User: The target is a stress-response A/B barrel domain-containing protein from Umbelopsis.

Target sequence: MTVVHVVLVKFKAEVGEAMKQELCNKVVSLKDVIPGIIKASAGKNFSDRSKGFEWGWVFEHTSKKDLDDYAVHPAHQEFVKLLGNYRTDILAFDYEI

Starting nanobody, numbered sequentially: QVQLQESGGGLVQAGGSLRLSCAASGGTFPLYAMAWFRQAPGKAREFAAGINLRDGSTDYEDSVKGRFTISRDNAKNTMYLQMNSLKPEDTAVYYCAASDMEGVSDLRSPREYLYWGKGTQVTVSS

Predicted complex (target, then binder):
Amino acid sequence: MTVVHVVLVKFKAEVGEAMKQELCNKVVSLKDVIPGIIKASAGKNFSDRSKGFEWGWVFEHTSKKDLDDYAVHPAHQEFVKLLGNYRTDILAFDYEI
Amino acid sequence: QVQLQESGGGLVQAGGSLRLSCAASGGTFPLYAMAWFRQAPGKAREFAAGINLRDGSTDYEDSVKGRFTISRDNAKNTMYLQMNSLKPEDTAVYYCAASDMEGVSDLRSPREYLYWGKGTQVTVSS
């Protein structure tokens, strides 16, 4: 079953919009190097009902196994390290379709 | 950002014991879960043992249950894996994993963990 992996983030107050956009471009680019990603998108929140979460991304993976493989992939691990320098909070929400 | 450093791997005879350590440092958030995963050559990385750091509950892969014991020292931010009665099929690179995300309910799945160590080799000779 296809897996939808939703991630929301809050950023440190000093982080500018250009850096936030760059981080979103980087995470979406993982589709080009990590197997089993059907599609990926990222964007800035425009709603007020988001508990302060500012940006997010949505990935579709071919299976739960592919999501697990994504989690351990070196390219993803490097992105998580980079993101950690800029984020204050992160939330993940996963479901099957 | 959280950094994980494994130690304690090595070569041991079948029936022997090893104790792995994973020291966590560098994070600004509490860790909620930690686990050991292992990967033999040509195989997928698989769960071995995990611990929920909020309530202390543990989980073990069936083939290691009764032989491996996961524990923690919260004062040192260190997790341990005591491995007894080792078998050749336990030979693998052992990876420490950790999550600073709330609500971890499934200790077995790699997707629950954001941070991964570089691994420590365990080799069990017959």

Model: All the structures are models, and every binding outcome is predicted from them rather than measured.

User: In the binder's CDR3, Asp100 forms a salt bridge with target Arg87, and Ser109 grazes target Asp68. Does Asp100→Leu + Ser109→Arg make the binder less effective?

Model: Yes, far less effective by prediction, so the starting design remains the running best. The mutant has no reliable pose. Leucine cannot form the salt bridge, but either edit could be responsible.

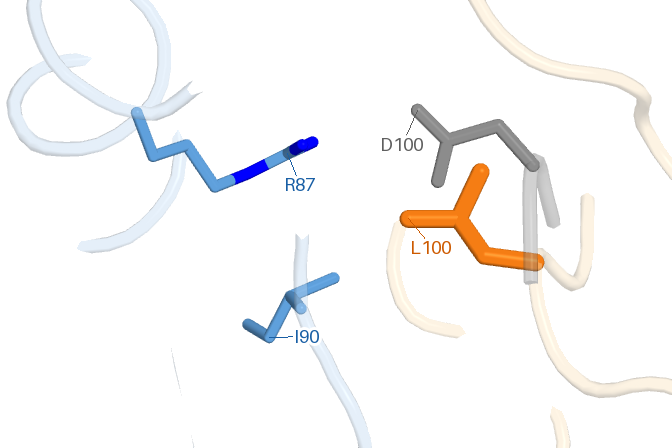
Asp100→Leu near target Arg87 and Ile90, with the old side chain gray, the new one orange and target residues blue. The close-ups each come from a single predicted structure, whose polar contacts are dashed; the description keeps to bonds found in a majority of the models.

User: Take Ser109→Pro alone, at that light contact with target Asp68. Is this version a better binder than the running best?

Model: Yes, it is predicted to be better and becomes the running best. Proline also only brushes Asp68, so contacts don't explain the gain. Its ring restricts the backbone and may hold CDR3 in a suitable shape.

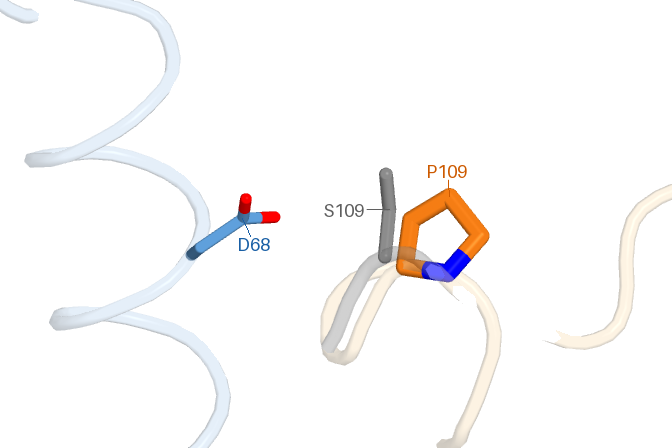
Ser109→Pro beside target Asp68.

User: Binder Pro109 grazes target Asp68, while Arg111 rests against target Leu67 and makes a salt bridge and a backbone hydrogen bond with Asp68. Is Pro109→Asn + Arg111→Ala beneficial, detrimental or neutral?

Model: Strongly detrimental in the prediction, and not kept. No dependable pose emerges. The pair removes both a rigid ring and a charged anchor, and their effects can't be separated here.

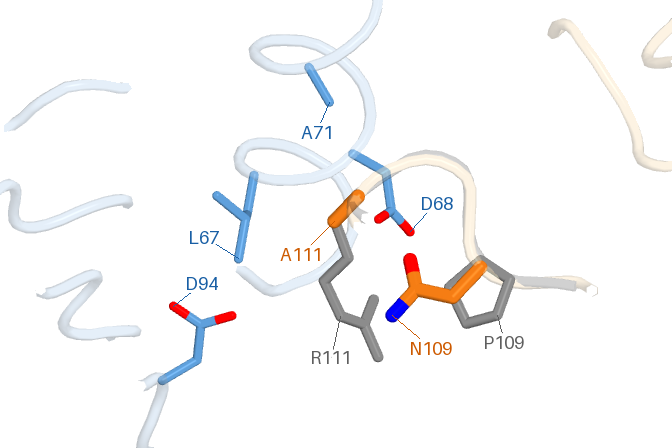
Pro109→Asn + Arg111→Ala laid onto the earlier pose, near target Leu67, Asp68, Ala71 and Asp94.

User: Phe29, in the binder's CDR1, lies against target Thr88. Does Phe29→Tyr improve binding?

Model: No, predicted binding is about the same, so Phe29 stays. Tyrosine keeps the packing and adds a hydrogen bond to the Thr88 backbone, which may merely replace bonds to water.

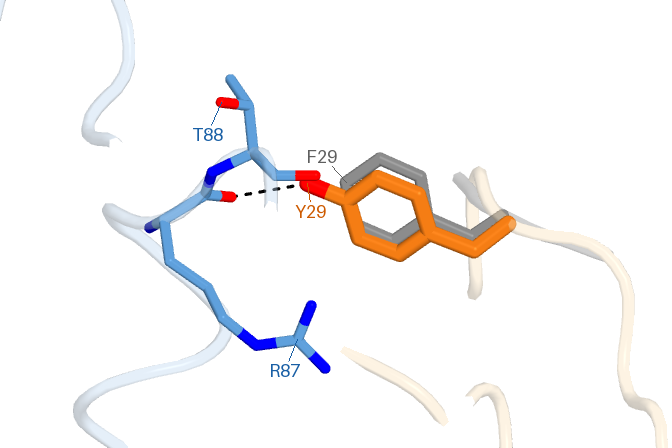
Phe29→Tyr beside target Arg87 and Thr88.

User: Binder Tyr115, in CDR3, touches target Val80 and hydrogen-bonds to target Arg87. Does Tyr115→Ile weaken the binder?

Model: No, it is predicted to be about as effective, and Tyr115 is retained. Isoleucine makes no lasting contact, and binder Arg111 loses its backbone hydrogen bond to Asp68. However, binder Pro110 now meets target Val72, and binder Leu114 meets target Val80 and Ile90, which may compensate.

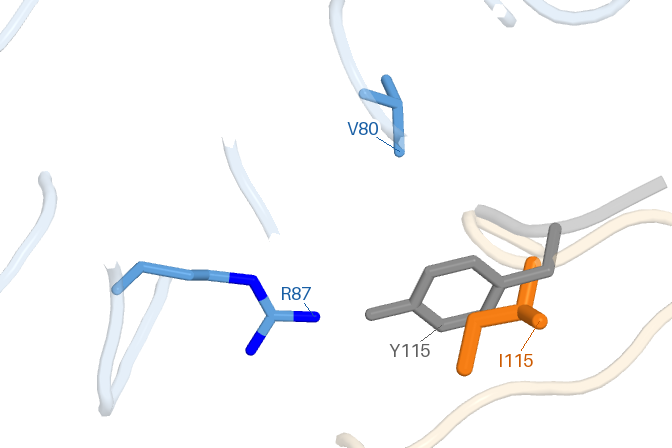
Tyr115→Ile near target Val80 and Arg87.

User: In the running best, that CDR3 Leu114 only skims target Val80, Arg87 and Ile90. Is the Leu114→Phe version a better binder?

Model: No, it is predicted to be poorer, so leucine stays. Phenylalanine settles against Ile90, but its larger, stiffer ring may fit this mostly hydrophobic patch less comfortably.

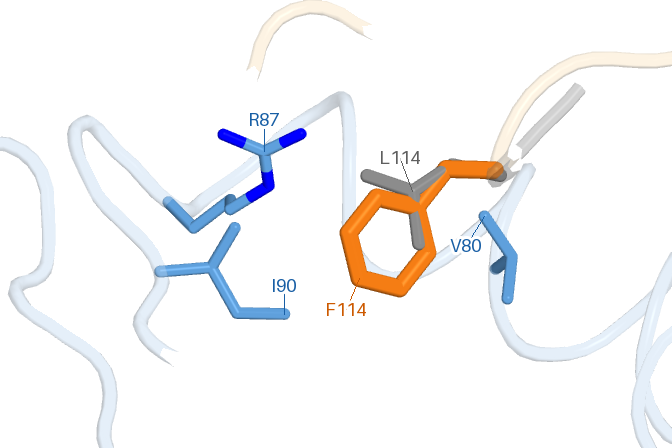
Leu114→Phe among target Val80, Arg87 and Ile90.

User: Which label suits Phe29→Tyr + Asp100→Ser: beneficial, detrimental or neutral? The original binder residues lean on target Thr88 and pair with target Arg87, respectively.

Model: Detrimental, by a wide predicted margin, and the pair is dropped. Tyr29 now lies against Arg87 and hydrogen-bonds to its backbone, while Ser100 hardly reaches it. Since Phe29→Tyr alone is neutral, the lost salt bridge is the likely cause.

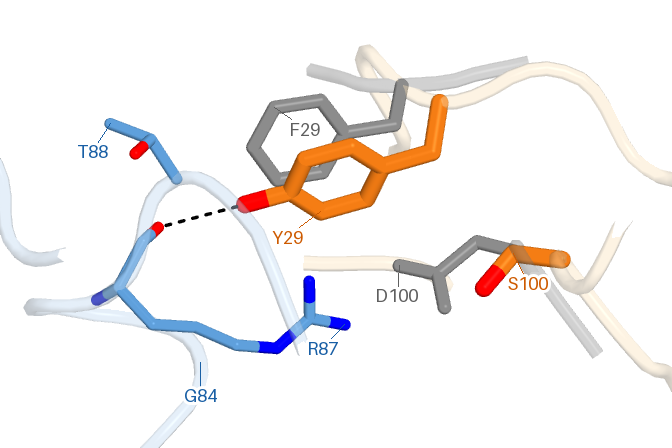
Phe29→Tyr + Asp100→Ser near target Gly84, Arg87 and Thr88.

User: Binder Asp100 pairs with target Arg87, and its CDR3 companion Pro110 sits against target Asp68. Is Asp100→Trp + Pro110→Asn an improvement?

Model: No, a large predicted regression, and neither edit is kept. The pose is too uncertain to read contacts from. Lost charge, tryptophan's bulk or a looser loop could each contribute.

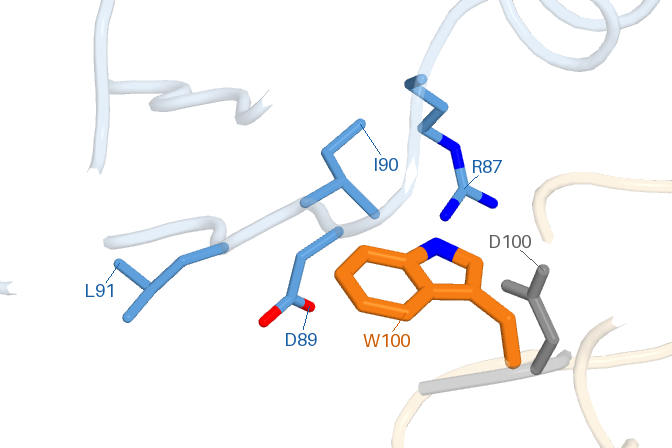
Asp100→Trp laid onto the earlier pose, near target Arg87, Asp89, Ile90 and Leu91.

User: Does Arg111→Lys make the binder less effective? The arginine touches target Leu67 and holds target Asp68 through a salt bridge and a backbone hydrogen bond.

Model: Yes, much less effective in the model, so arginine stays. Lysine still touches Leu67, but it packs and forms a salt bridge with target Asp94, leaving Asp68. Positive charge alone seems insufficient: arginine's broad guanidinium group, with several hydrogen-bond donors, probably suits this site better.

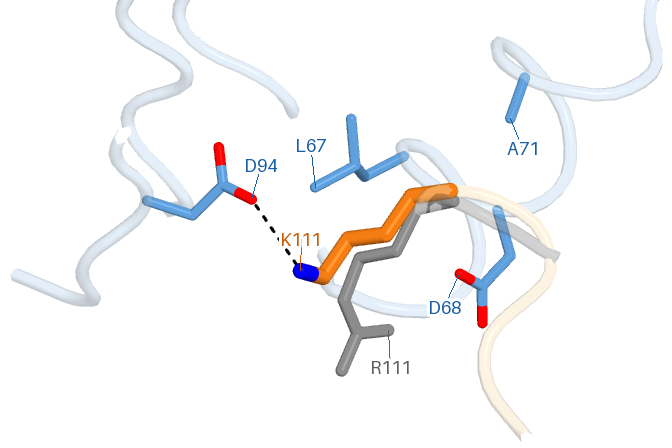
Arg111→Lys among target Leu67, Asp68, Ala71 and Asp94.

User: Binder Pro109 makes only glancing contact with target Asp68. Does the Pro109→Arg version bind better than the running best?

Model: No, it is predicted to be far poorer and is set aside. Despite its opposite charge, arginine only grazes Asp68. Binder Pro110, Arg111 and Leu114 gain packing against target Val72, Asp68 and Val80, respectively, so contacts don't explain the drop. Losing proline's rigidity might.

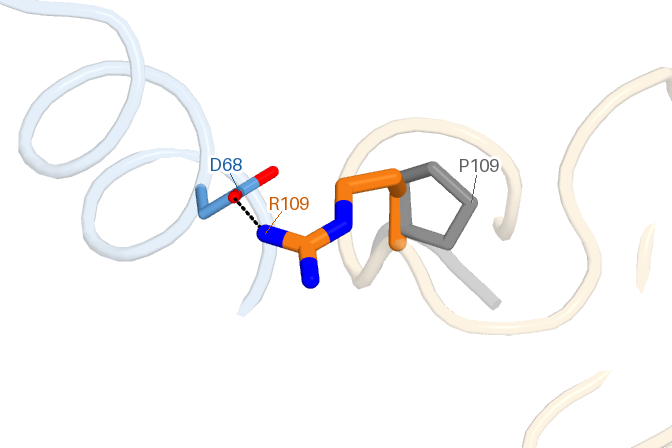
Pro109→Arg beside target Asp68.

User: Binder Phe29 rests on target Thr88. Would you label Phe29→Ile beneficial, detrimental or neutral?

Model: Neutral, as predicted, and the running best is unchanged. Isoleucine has no stable contact with the target, while binder Pro110 picks up target Val72. Together with the tyrosine result, this suggests the Thr88 contact contributes little.

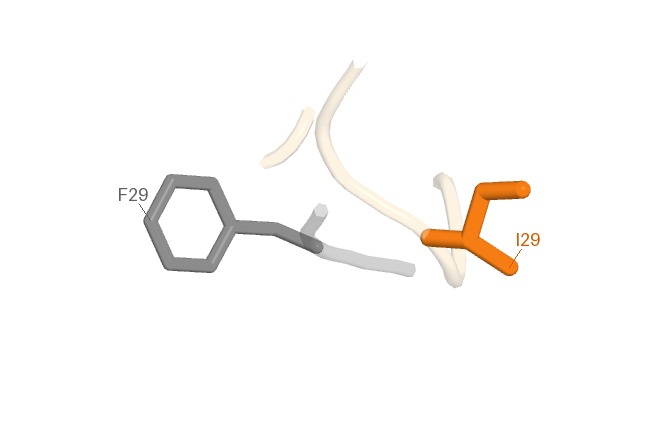
Phe29→Ile with the old binder laid onto the new pose, and no target residue close enough to draw.

User: Does Tyr115→Ala improve binding? The binder's tyrosine contacts target Val80 and hydrogen-bonds to target Arg87.

Model: No, predicted binding is neither better nor worse, so tyrosine remains. Alanine loses both contacts, and binder Leu114 moves in against Val80, as it does with Tyr115→Ile. The neighbor apparently can cover for the missing ring.

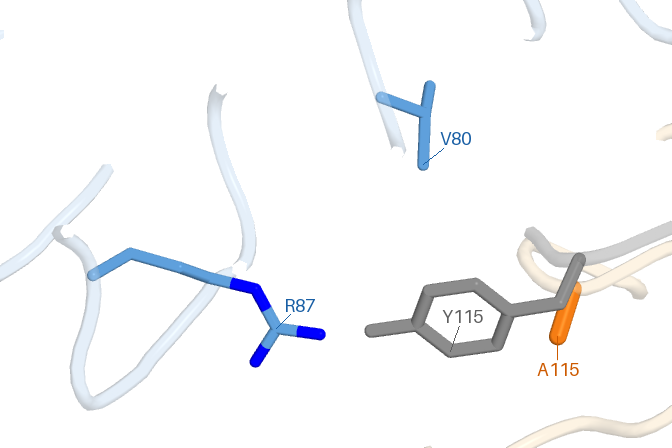
Tyr115→Ala near target Val80 and Arg87.

User: Neither Tyr32 in the binder's CDR1 nor Tyr113 in its CDR3 consistently touches the target. Does Tyr32→Lys + Tyr113→Phe leave the binder less effective?

Model: No, it is predicted to be more effective, and both edits join Pro109 in the running best. Neither new residue has a steady target contact, so the interface offers no explanation. Loop shape may be involved, but neither edit can be credited individually.

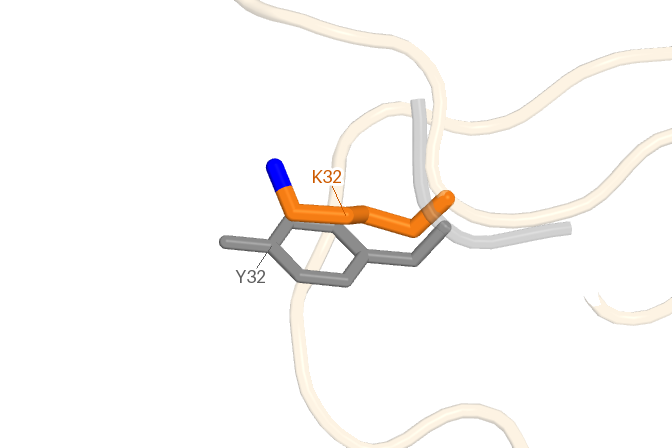
Tyr32→Lys, with no target residue close enough to draw.

User: Binder Leu31, in CDR1, also lacks a lasting target contact. Is the Leu31→Pro version better than the running best?

Model: No, the predictions put them on par, and Leu31 stays. Proline makes no steady contact either, and binder Phe29 slips off target Thr88, again suggesting that contact is dispensable.

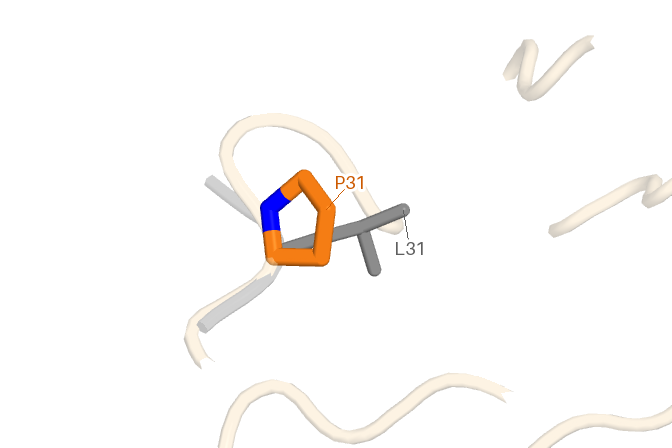
Leu31→Pro, with no target residue near enough to show.

User: Glu112, in the binder's CDR3, has no stable contact with the target. Choose a label for Glu112→Ser: beneficial, detrimental or neutral.

Model: Beneficial by prediction, and it enters the running best. Serine has no stable contact itself, but binder Met101 gains packing against target Ala92, and binder Pro110 against target Val72. A smaller, uncharged residue may let the loop sit more snugly.

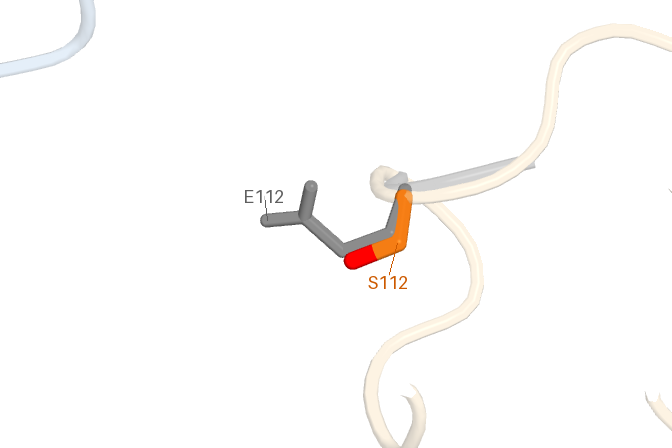
Glu112→Ser, with no target residue within drawing range.

User: Binder Pro109 still just brushes target Asp68. Is Pro109→Glu an improvement?

Model: No, a large predicted regression, so proline stays. Glutamate brings a negative charge close to Asp68, and binder Pro110 loses target Val72. Repulsion probably hurts, but arginine also fares badly here, so losing the proline ring is the likelier shared cause.

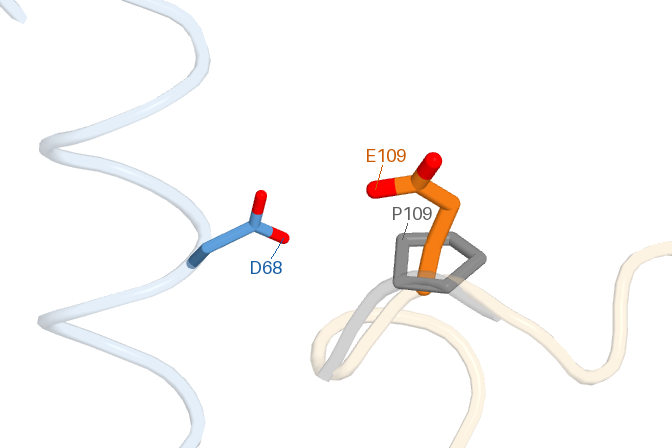
Pro109→Glu beside target Asp68.

User: Does Asp100→Gly, at the binder's salt bridge with target Arg87, make it less effective?

Model: Yes, far less effective by prediction, and it is not kept. Glycine has no lasting contact, and neighboring binder Met101 loses target Leu91. This single edit points to Asp100 itself as important, probably through its salt bridge, though glycine's flexibility may add to the loss.

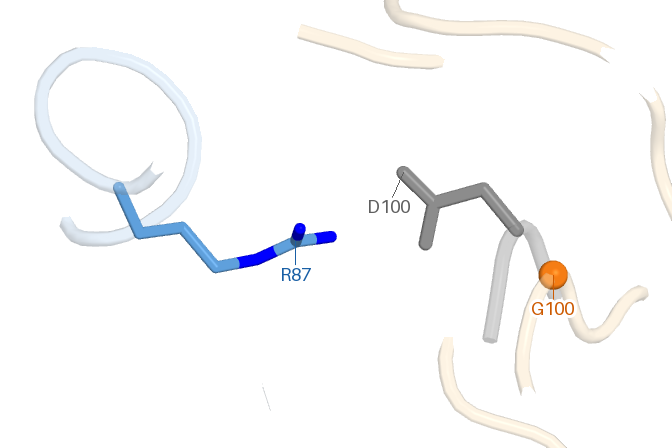
Asp100→Gly near target Arg87.

User: Which design is best overall, and what does this target want from a binder?

Model: The best carries Tyr32→Lys + Ser109→Pro + Glu112→Ser + Tyr113→Phe. It is predicted to bind far better than the starting nanobody, with a confidently modeled interface.

Its sequence is: QVQLQESGGGLVQAGGSLRLSCAASGGTFPLKAMAWFRQAPGKAREFAAGINLRDGSTDYEDSVKGRFTISRDNAKNTMYLQMNSLKPEDTAVYYCAASDMEGVSDLRPPRSFLYWGKGTQVTVSS

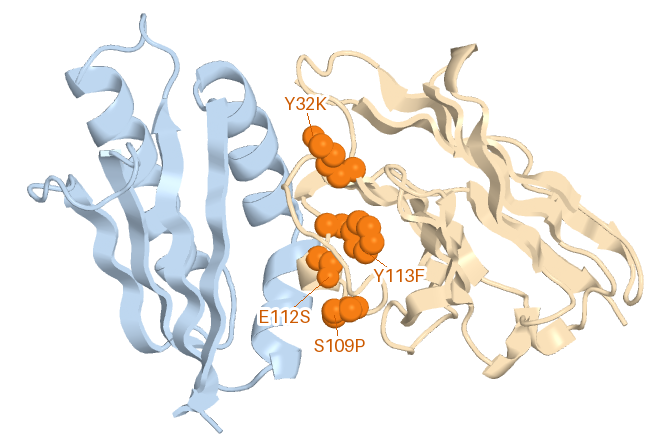
The final complex, with the target pale blue, the binder pale orange and side chains that differ from the start as orange spheres.

The predictions favor two charged anchors in the binder's CDR3: aspartate at 100 facing target Arg87, and arginine at 111 facing Asp68 and Leu67 on a target helix. Every mutant that replaces either fares far worse, even with lysine at 111.

Nonpolar packing surrounds these anchors. Binder Met101 lies on the target strand at Ile90, Leu91 and Ala92, Pro110 meets target Asp68 and Val72, and Leu114 meets target Val80, where leucine is preferred to phenylalanine. In the framework, binder Gln1 touches target Lys81, Arg45 touches Val72, and Trp116 touches Val72 and Gln77. These framework residues and Met101 are never varied, so their preferences are unknown.

The predicted gains come from positions with little or no target contact, perhaps by shaping the loops: proline at 109, serine at 112, and Lys32 together with Phe113. Binder positions 29, 31 and 115 tolerate the single edits tried, without benefit. The predictions therefore favor preserving both salt bridges and Pro109, avoiding either arginine or glutamate at 109 and extra bulk at 114, and refining the loop residues behind the interface.